A binder at this site on a gammaproteobacterial adenylate cyclase had to cover small nonpolar side chains lying among lysines and an arginine, while also accommodating exposed backbone groups that would otherwise hydrogen-bond to water. The starting point was a helical minibinder of 64 residues. All structures were modelled, and every effect on binding came from a calculated assessment of the interface, not from an experiment.

Target sequence: MSEHFVGKYEVELKFQVSDIAQLHKQLVRHKAIAFAVDNHEKDSYLEANGGDLAAKRISMVLREMNPSGIRLWIVKGPGSERCEATNIEDIDKVQSMLSTLGYQPAFTLEKRRSIYFVGKFHVTVDNLAGLGDFAEIAIMTDDASVLDNLKAECRDLADRLGLLAEQQESRSYRQLLGF

Starting binder: MLTEDEEELIELIEFFIEQIMEALKAANEPGSGSPSAIPYLKSIVEFYAGAILDYLKELRQKAQ

Backbone model:
Amino acid sequence: MSEHFVGKYEVELKFQVSDIAQLHKQLVRHKAIAFAVDNHEKDSYLEANGGDLAAKRISMVLREMNPSGIRLWIVKGPGSERCEATNIEDIDKVQSMLSTLGYQPAFTLEKRRSIYFVGKFHVTVDNLAGLGDFAEIAIMTDDASVLDNLKAECRDLADRLGLLAEQQESRSYRQLLGF
Amino acid sequence: MLTEDEEELIELIEFFIEQIMEALKAANEPGSGSPSAIPYLKSIVEFYAGAILDYLKELRQKAQ
Repeated sequence: MSEHFVGKYEVELKFQVSDIAQLHKQLVRHKAIAFAVDNHEKDSYLEANGGDLAAKRISMVLREMNPSGIRLWIVKGPGSERCEATNIEDIDKVQSMLSTLGYQPAFTLEKRRSIYFVGKFHVTVDNLAGLGDFAEIAIMTDDASVLDNLKAECRDLADRLGLLAEQQESRSYRQLLGF
Repeated sequence: MLTEDEEELIELIEFFIEQIMEALKAANEPGSGSPSAIPYLKSIVEFYAGAILDYLKELRQKAQ
């Protein structure tokens, strides 16, 4: 797992994007390193009977990305900044094991995603059918005491990339899609 | 004589050429031969090559 994805906490800012070509231009001007380009990302959101994870504000996701071959088990929450992910070798086996533990697929969320690194930050460029284009600027850490400082740094990078405050989107993709 | 802007464009072009070479080097590492490795490498190389071509076009226009 790249050092960009190591940590228990994630600071993330999301933006609606109207000019994807200009964003790409800014990324290359800032020497973005391409980690994954135009991948199909399929997220299977899992839930317990009775909605126990949603009640705790937890999202549990099994993610597949192609053509990169990235396979992840992701747990977001509780709280807005708790986020952990690990690589998994056999997504079908993990899903089978989680089903034995009482978690079933509840819904699927799909997008086209590119992942870039700009210094210590990762920047994603996303397209969701029916919603349009988005960008996310994020950084992960194990140290909860620096989260406010990292959020300010993410906003500074957003400014350099031309992502304006009025473009910011506070809703998650599951919320935007009504899940 | 290259202007400061032209020198910056050349440095960006060189940087992305280096990234393509690093991606190709990583693809030759042992254990990198999965069936999905070629499409994955292709998309990354196309991103960098596209950036290089755009900067070459910009550089040609500035040199006129």

The site ran from a target helix bearing V28 and R29, through K31 and the strand residues I33 to F35, to loops bearing V37, P67 and S68. The binder's first helix lay against target V28, K31 and I33, and its second spanned the site from P67 to R29. Each variant was compared with the template, the best design up to that point.

The first variant, E to K at position 22 with P to I at position 39, was predicted to bind more weakly. Position 22, in the first helix, made no lasting target contact with either charge. In the second helix, I39 rested on target P67 as the proline had. Binder S43 lost its hydrogen bond to the backbone of target V37, a possible cost that could not be assigned to either mutation.

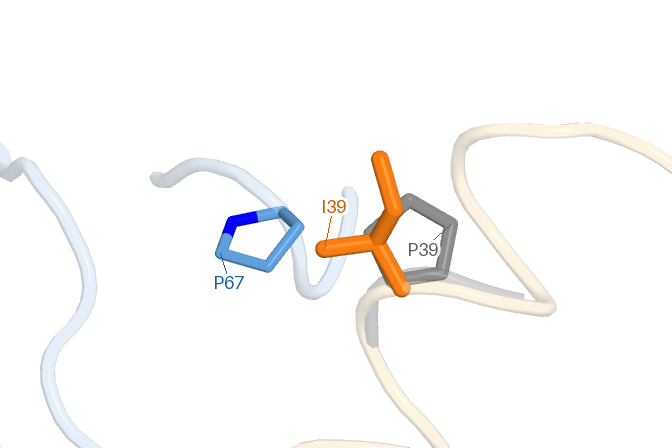
P to I at position 39 beside target P67, with the old side chain gray, the new one orange and target residues blue. Throughout, dashed lines are the polar contacts of just the one model drawn; the text counts only contacts that most of the models share.

Changing E to D at position 8 and L to N at position 12, both in the first helix, also weakened predicted binding. The shorter D8 lost a marginal contact with target R29. L12 had packed against target K31, whereas N12 only grazed V28, R29 and K31. Binder F16, Q19 and I44 lost packing too, although Y48 gained a hydrogen bond to the backbone of target A32. A small amide probably covered the lysine's hydrocarbon stem less well than leucine.

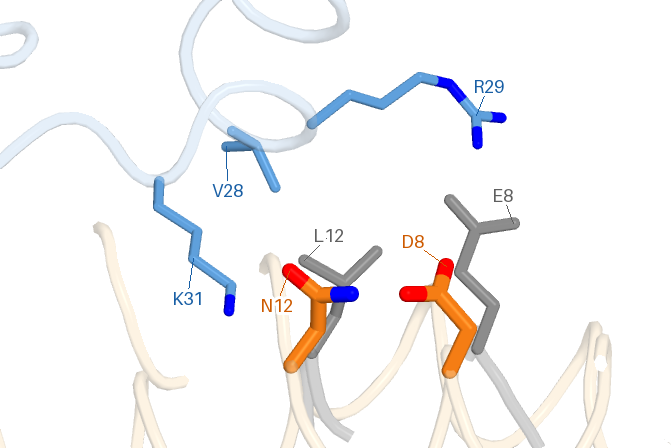
L to N at position 12 and E to D at position 8, with target V28, R29 and K31.

With F to Q at position 15 and S to W at position 43, the binder was predicted to bind far more weakly. No reliable complex emerged. In the template, F15 covered target K31 and I33, and S43 hydrogen-bonded to the backbone of target V37. Losing the aromatic cover or forcing an indole into the serine's place could each have been responsible.

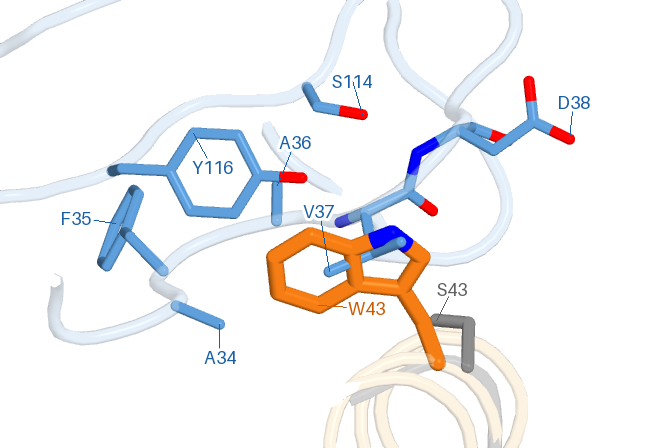
S to W at position 43, overlaid on the template's pose, near target F35, V37, D38 and Y116.

Predicted binding likewise fell sharply for L to R at position 12 with F to N at position 15, and the binder could not be placed with confidence. Both nonpolar contacts with target K31 had been replaced, one by a like charge. This variant and the previous one both made position 15 polar, suggesting that F15 mattered, though neither isolated it.

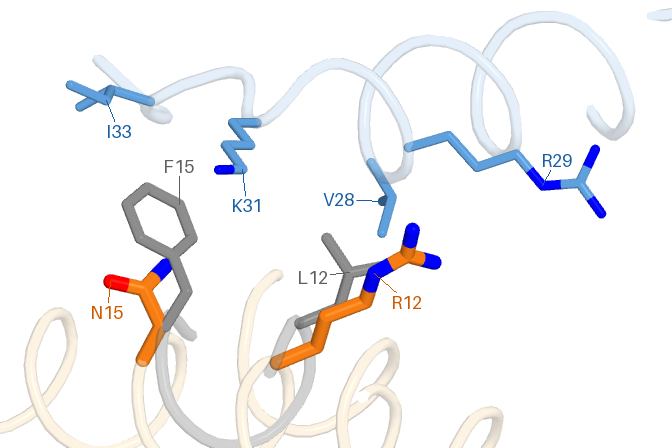
L to R at position 12 and F to N at position 15, with target V28, R29, K31 and I33.

The variant with Y to S at position 40 and S to N at position 43 was predicted to bind more tightly. Y40 had hydrogen-bonded to the backbone of target F35 and touched S68; the smaller S40 gave up that bond and nestled against target P67 and S68. N43 preserved the packing and backbone hydrogen bond at target V37. The pair may have seated this end of the second helix more comfortably, and it became the template.

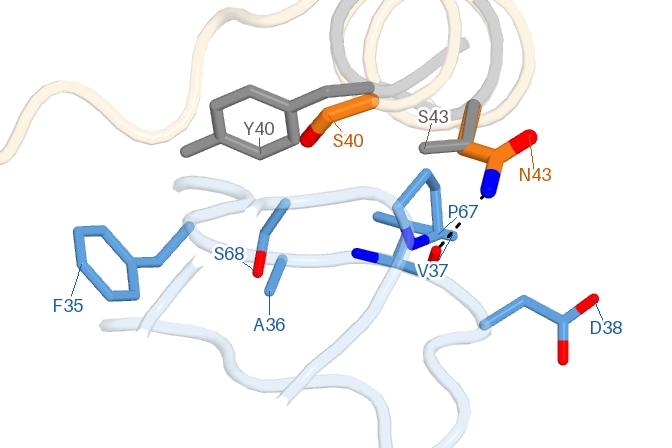
Y to S at position 40 and S to N at position 43, with target F35, V37, P67 and S68.

Next came F to H at position 16 and P to I at position 39, which tightened predicted binding again. H16 kept a ring against target V28, I39 stayed on target P67, and binder I44 gained contact with target V37. Isoleucine at 39 had earlier accompanied a loss, with a different partner mutation and template, so its own contribution remained unclear. Both mutations were carried forward.

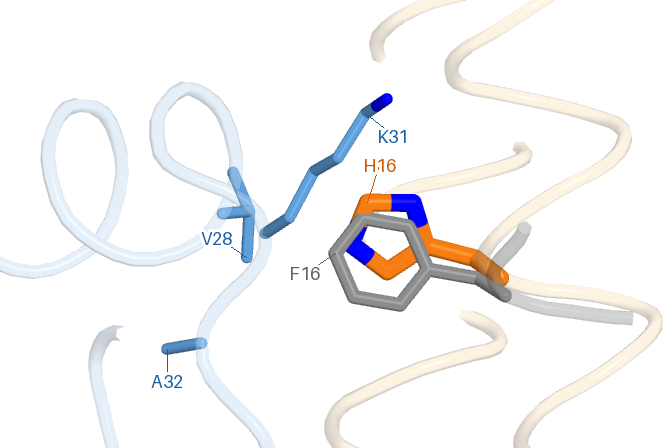
F to H at position 16, with target V28, K31 and A32.

Replacing S with D at position 36 and Y with L at position 55 gave a design predicted to bind more tightly. D36 packed against target P67, which the serine had only brushed. Farther along the second helix, L55 kept the tyrosine's contact with target V28 but lost its packing and backbone hydrogen bond at R29. A salt bridge from binder E8 to target R29 and the contact of binder I44 with target A34 also disappeared. Better fit at P67 or V28 may have outweighed these losses, and this design became the template.

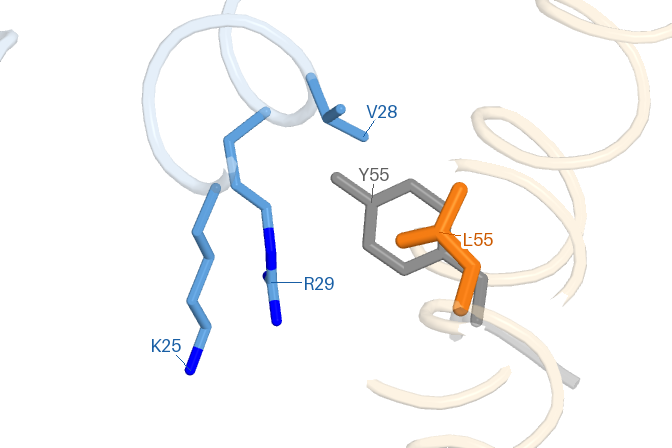
Y to L at position 55, with target K25, V28 and R29.

S to L at position 40 with A to F at position 51 was predicted to bind much more weakly. L40 reached target S68 as well as P67, and F51 reached target H24 as well as V28. Binder F47 also met H24, but L55 came off V28. The added bulk plausibly pushed the second helix out of its close fit.

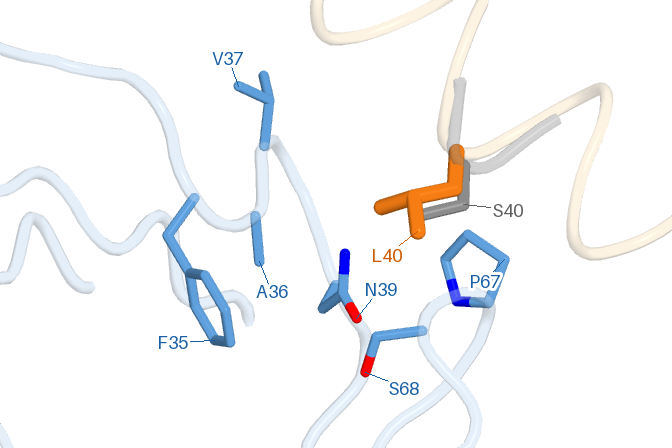
S to L at position 40, with target F35, V37, P67 and S68.

Predicted binding was essentially unchanged by L to M at position 55 with E to D at position 58. M55 covered target V28 as leucine had, and binder F47 gained contact with target V37. The shorter D58 lost the salt bridge to target R29, so that ion pair was apparently either minor or compensated. The template was retained.

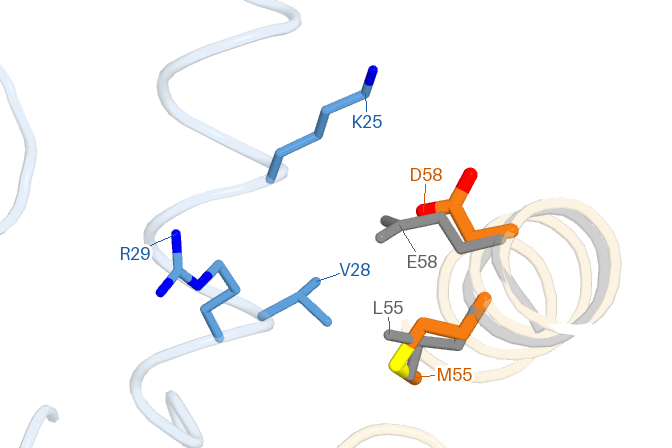
L to M at position 55 and E to D at position 58, with target K25, V28 and R29.

A variant carrying S to P at position 40 and A to I at position 51 was predicted to bind far more weakly. P40 touched target P67 and S68, and I51 remained on V28. Although binder F47 gained target V37, binder F15 and Q19 left target I33, and binder D36 left P67. Proline may have distorted the helix, or the branched isoleucine may have wedged it away. Both variants that enlarged A51 fared badly, but both also replaced S40.

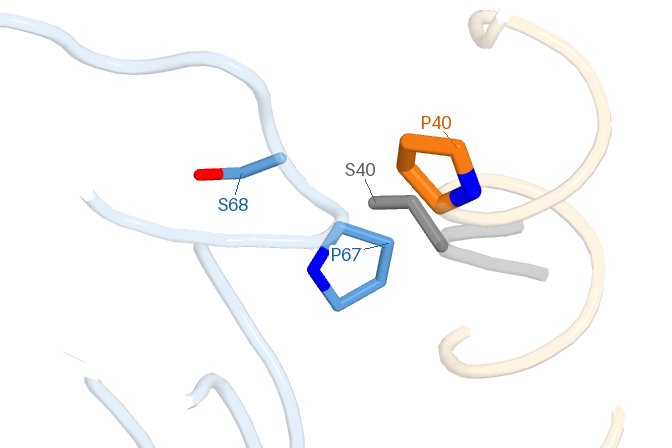
S to P at position 40, with target P67 and S68.

Weaker binding was predicted for L to F at position 12 with D to H at position 36. F12 lay on target R29 and K31 just as leucine had, and H36 stayed on target P67. Binder I44 and F47 even added contacts with target A34 and V37, respectively. The contacts did not explain the decline, although removing an acid from a binder facing basic residues might have contributed.

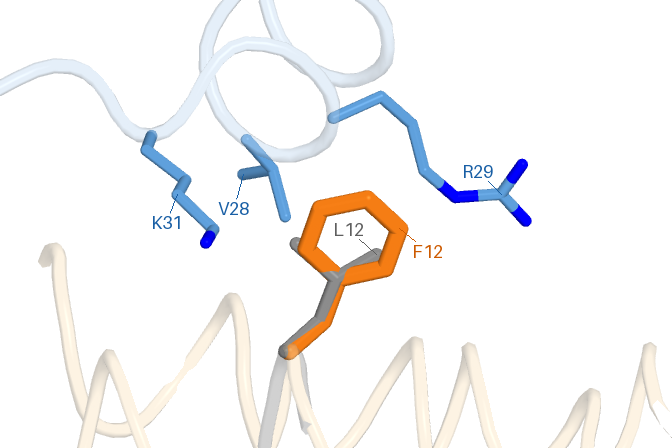
L to F at position 12, with target V28, R29 and K31.

E to V at position 8 with S to T at position 40 left predicted binding about level. V8 lost the faint contact with target R29. T40 hydrogen-bonded to the backbone of target P67 and S68, while binder I44 lost target V37. A small hydroxyl side chain seemed acceptable at position 40, but neither mutation was kept.

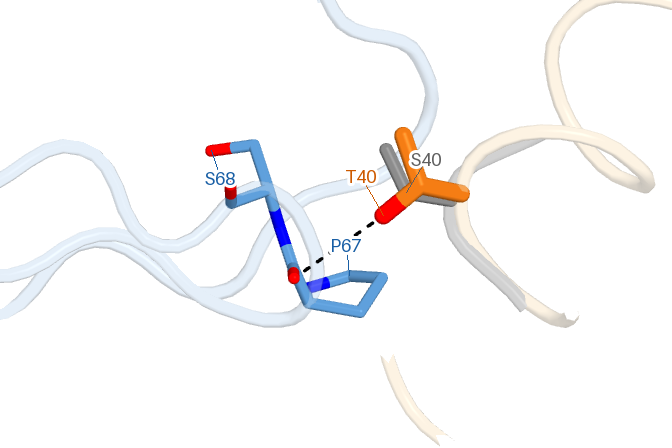
S to T at position 40, with target P67 and S68.

When F went to V at position 47 and Y to E at position 48, the binder was predicted to bind far more weakly. It had no dependable modelled placement. In the template, F47 packed against target A34 and Y116, and Y48 both covered A34 and hydrogen-bonded to its backbone. Valine and glutamate probably could not fill the space left by these central rings.

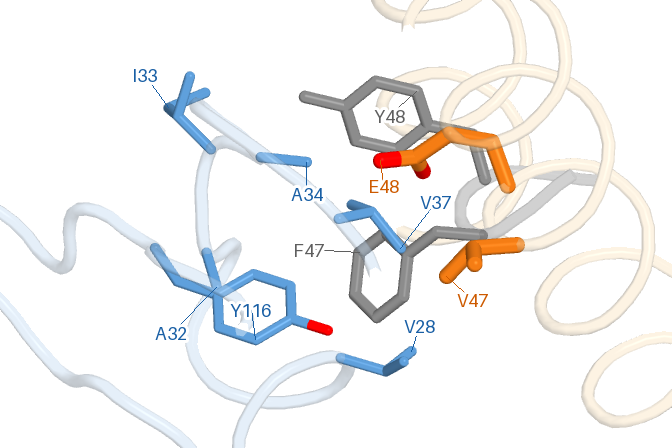
F to V at position 47 and Y to E at position 48, overlaid on the template's pose, near target V28, A34, V37 and Y116.

E to Y at position 8 with A to Q at position 37 made no appreciable difference to predicted binding. Y8 gained a hydrogen bond to the backbone of target R29, Q37 skimmed target P67 as alanine had, and binder I44 regained target A34. Both positions appeared peripheral, and the template stood.

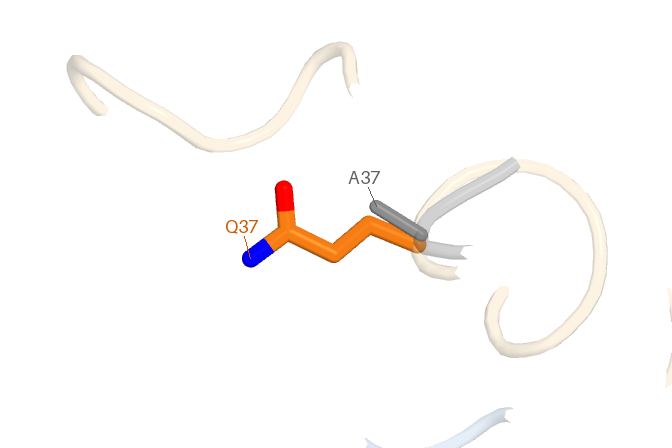
A to Q at position 37, with no target residue near enough to be drawn.

For E to Q at position 8 with Q to L at position 19, predicted binding was much weaker. No trustworthy complex was obtained. Since position 8 had accepted valine and tyrosine in other variants, suspicion fell on position 19, where glutamine had packed against target I33. Leucine might have seemed a natural partner for isoleucine, and the template's contacts did not reveal why this pair fared so poorly.

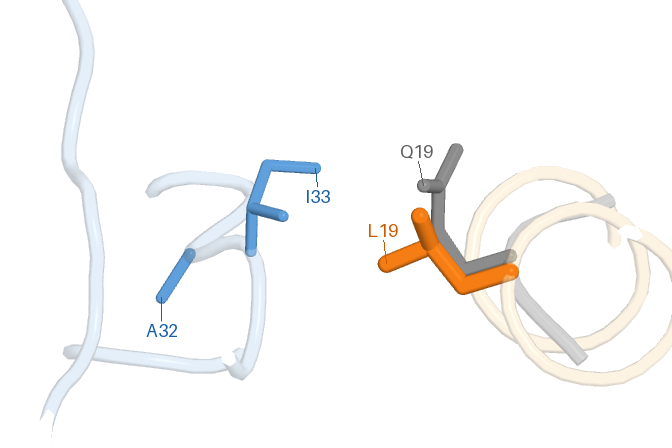
Q to L at position 19, overlaid on the template's pose, near target A32 and I33.

The best design overall carried F to H at position 16, S to D at 36, P to I at 39, Y to S at 40, S to N at 43 and Y to L at 55. It was predicted to bind far more tightly than the starting binder, with a confidently modelled interface.

Final binder: MLTEDEEELIELIEFHIEQIMEALKAANEPGSGSPDAIISLKNIVEFYAGAILDLLKELRQKAQ

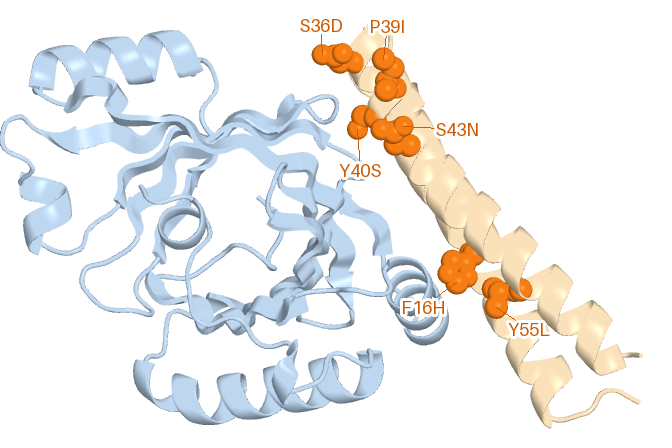
The whole final complex, with the target pale blue, the binder pale orange and side chains that differ from the start as orange spheres.

Although paired mutations left individual contributions uncertain, the predictions favored an aromatic center, with binder F47 and Y48 over target A34 and the tyrosine bonded to its backbone. On the first helix, they favored nonpolar L12 and F15 over target R29, K31 and I33, with Q19 retained beside I33. Target V28 was best covered by binder H16, a small A51 and leucine or methionine at 55. Near target P67 and V37, the preferred set was binder D36, I39, serine or threonine at 40, and a compact backbone hydrogen-bonding partner such as N43.

The predictions disfavored variants with polar replacements at binder positions 12 and 15, bulk at 43 or 51, leucine or proline at 40, leucine at 19, or loss of the central rings. Extra hydrogen bonds at the rim brought no clear gain, and the salt bridge from binder E58 to target R29 appeared dispensable.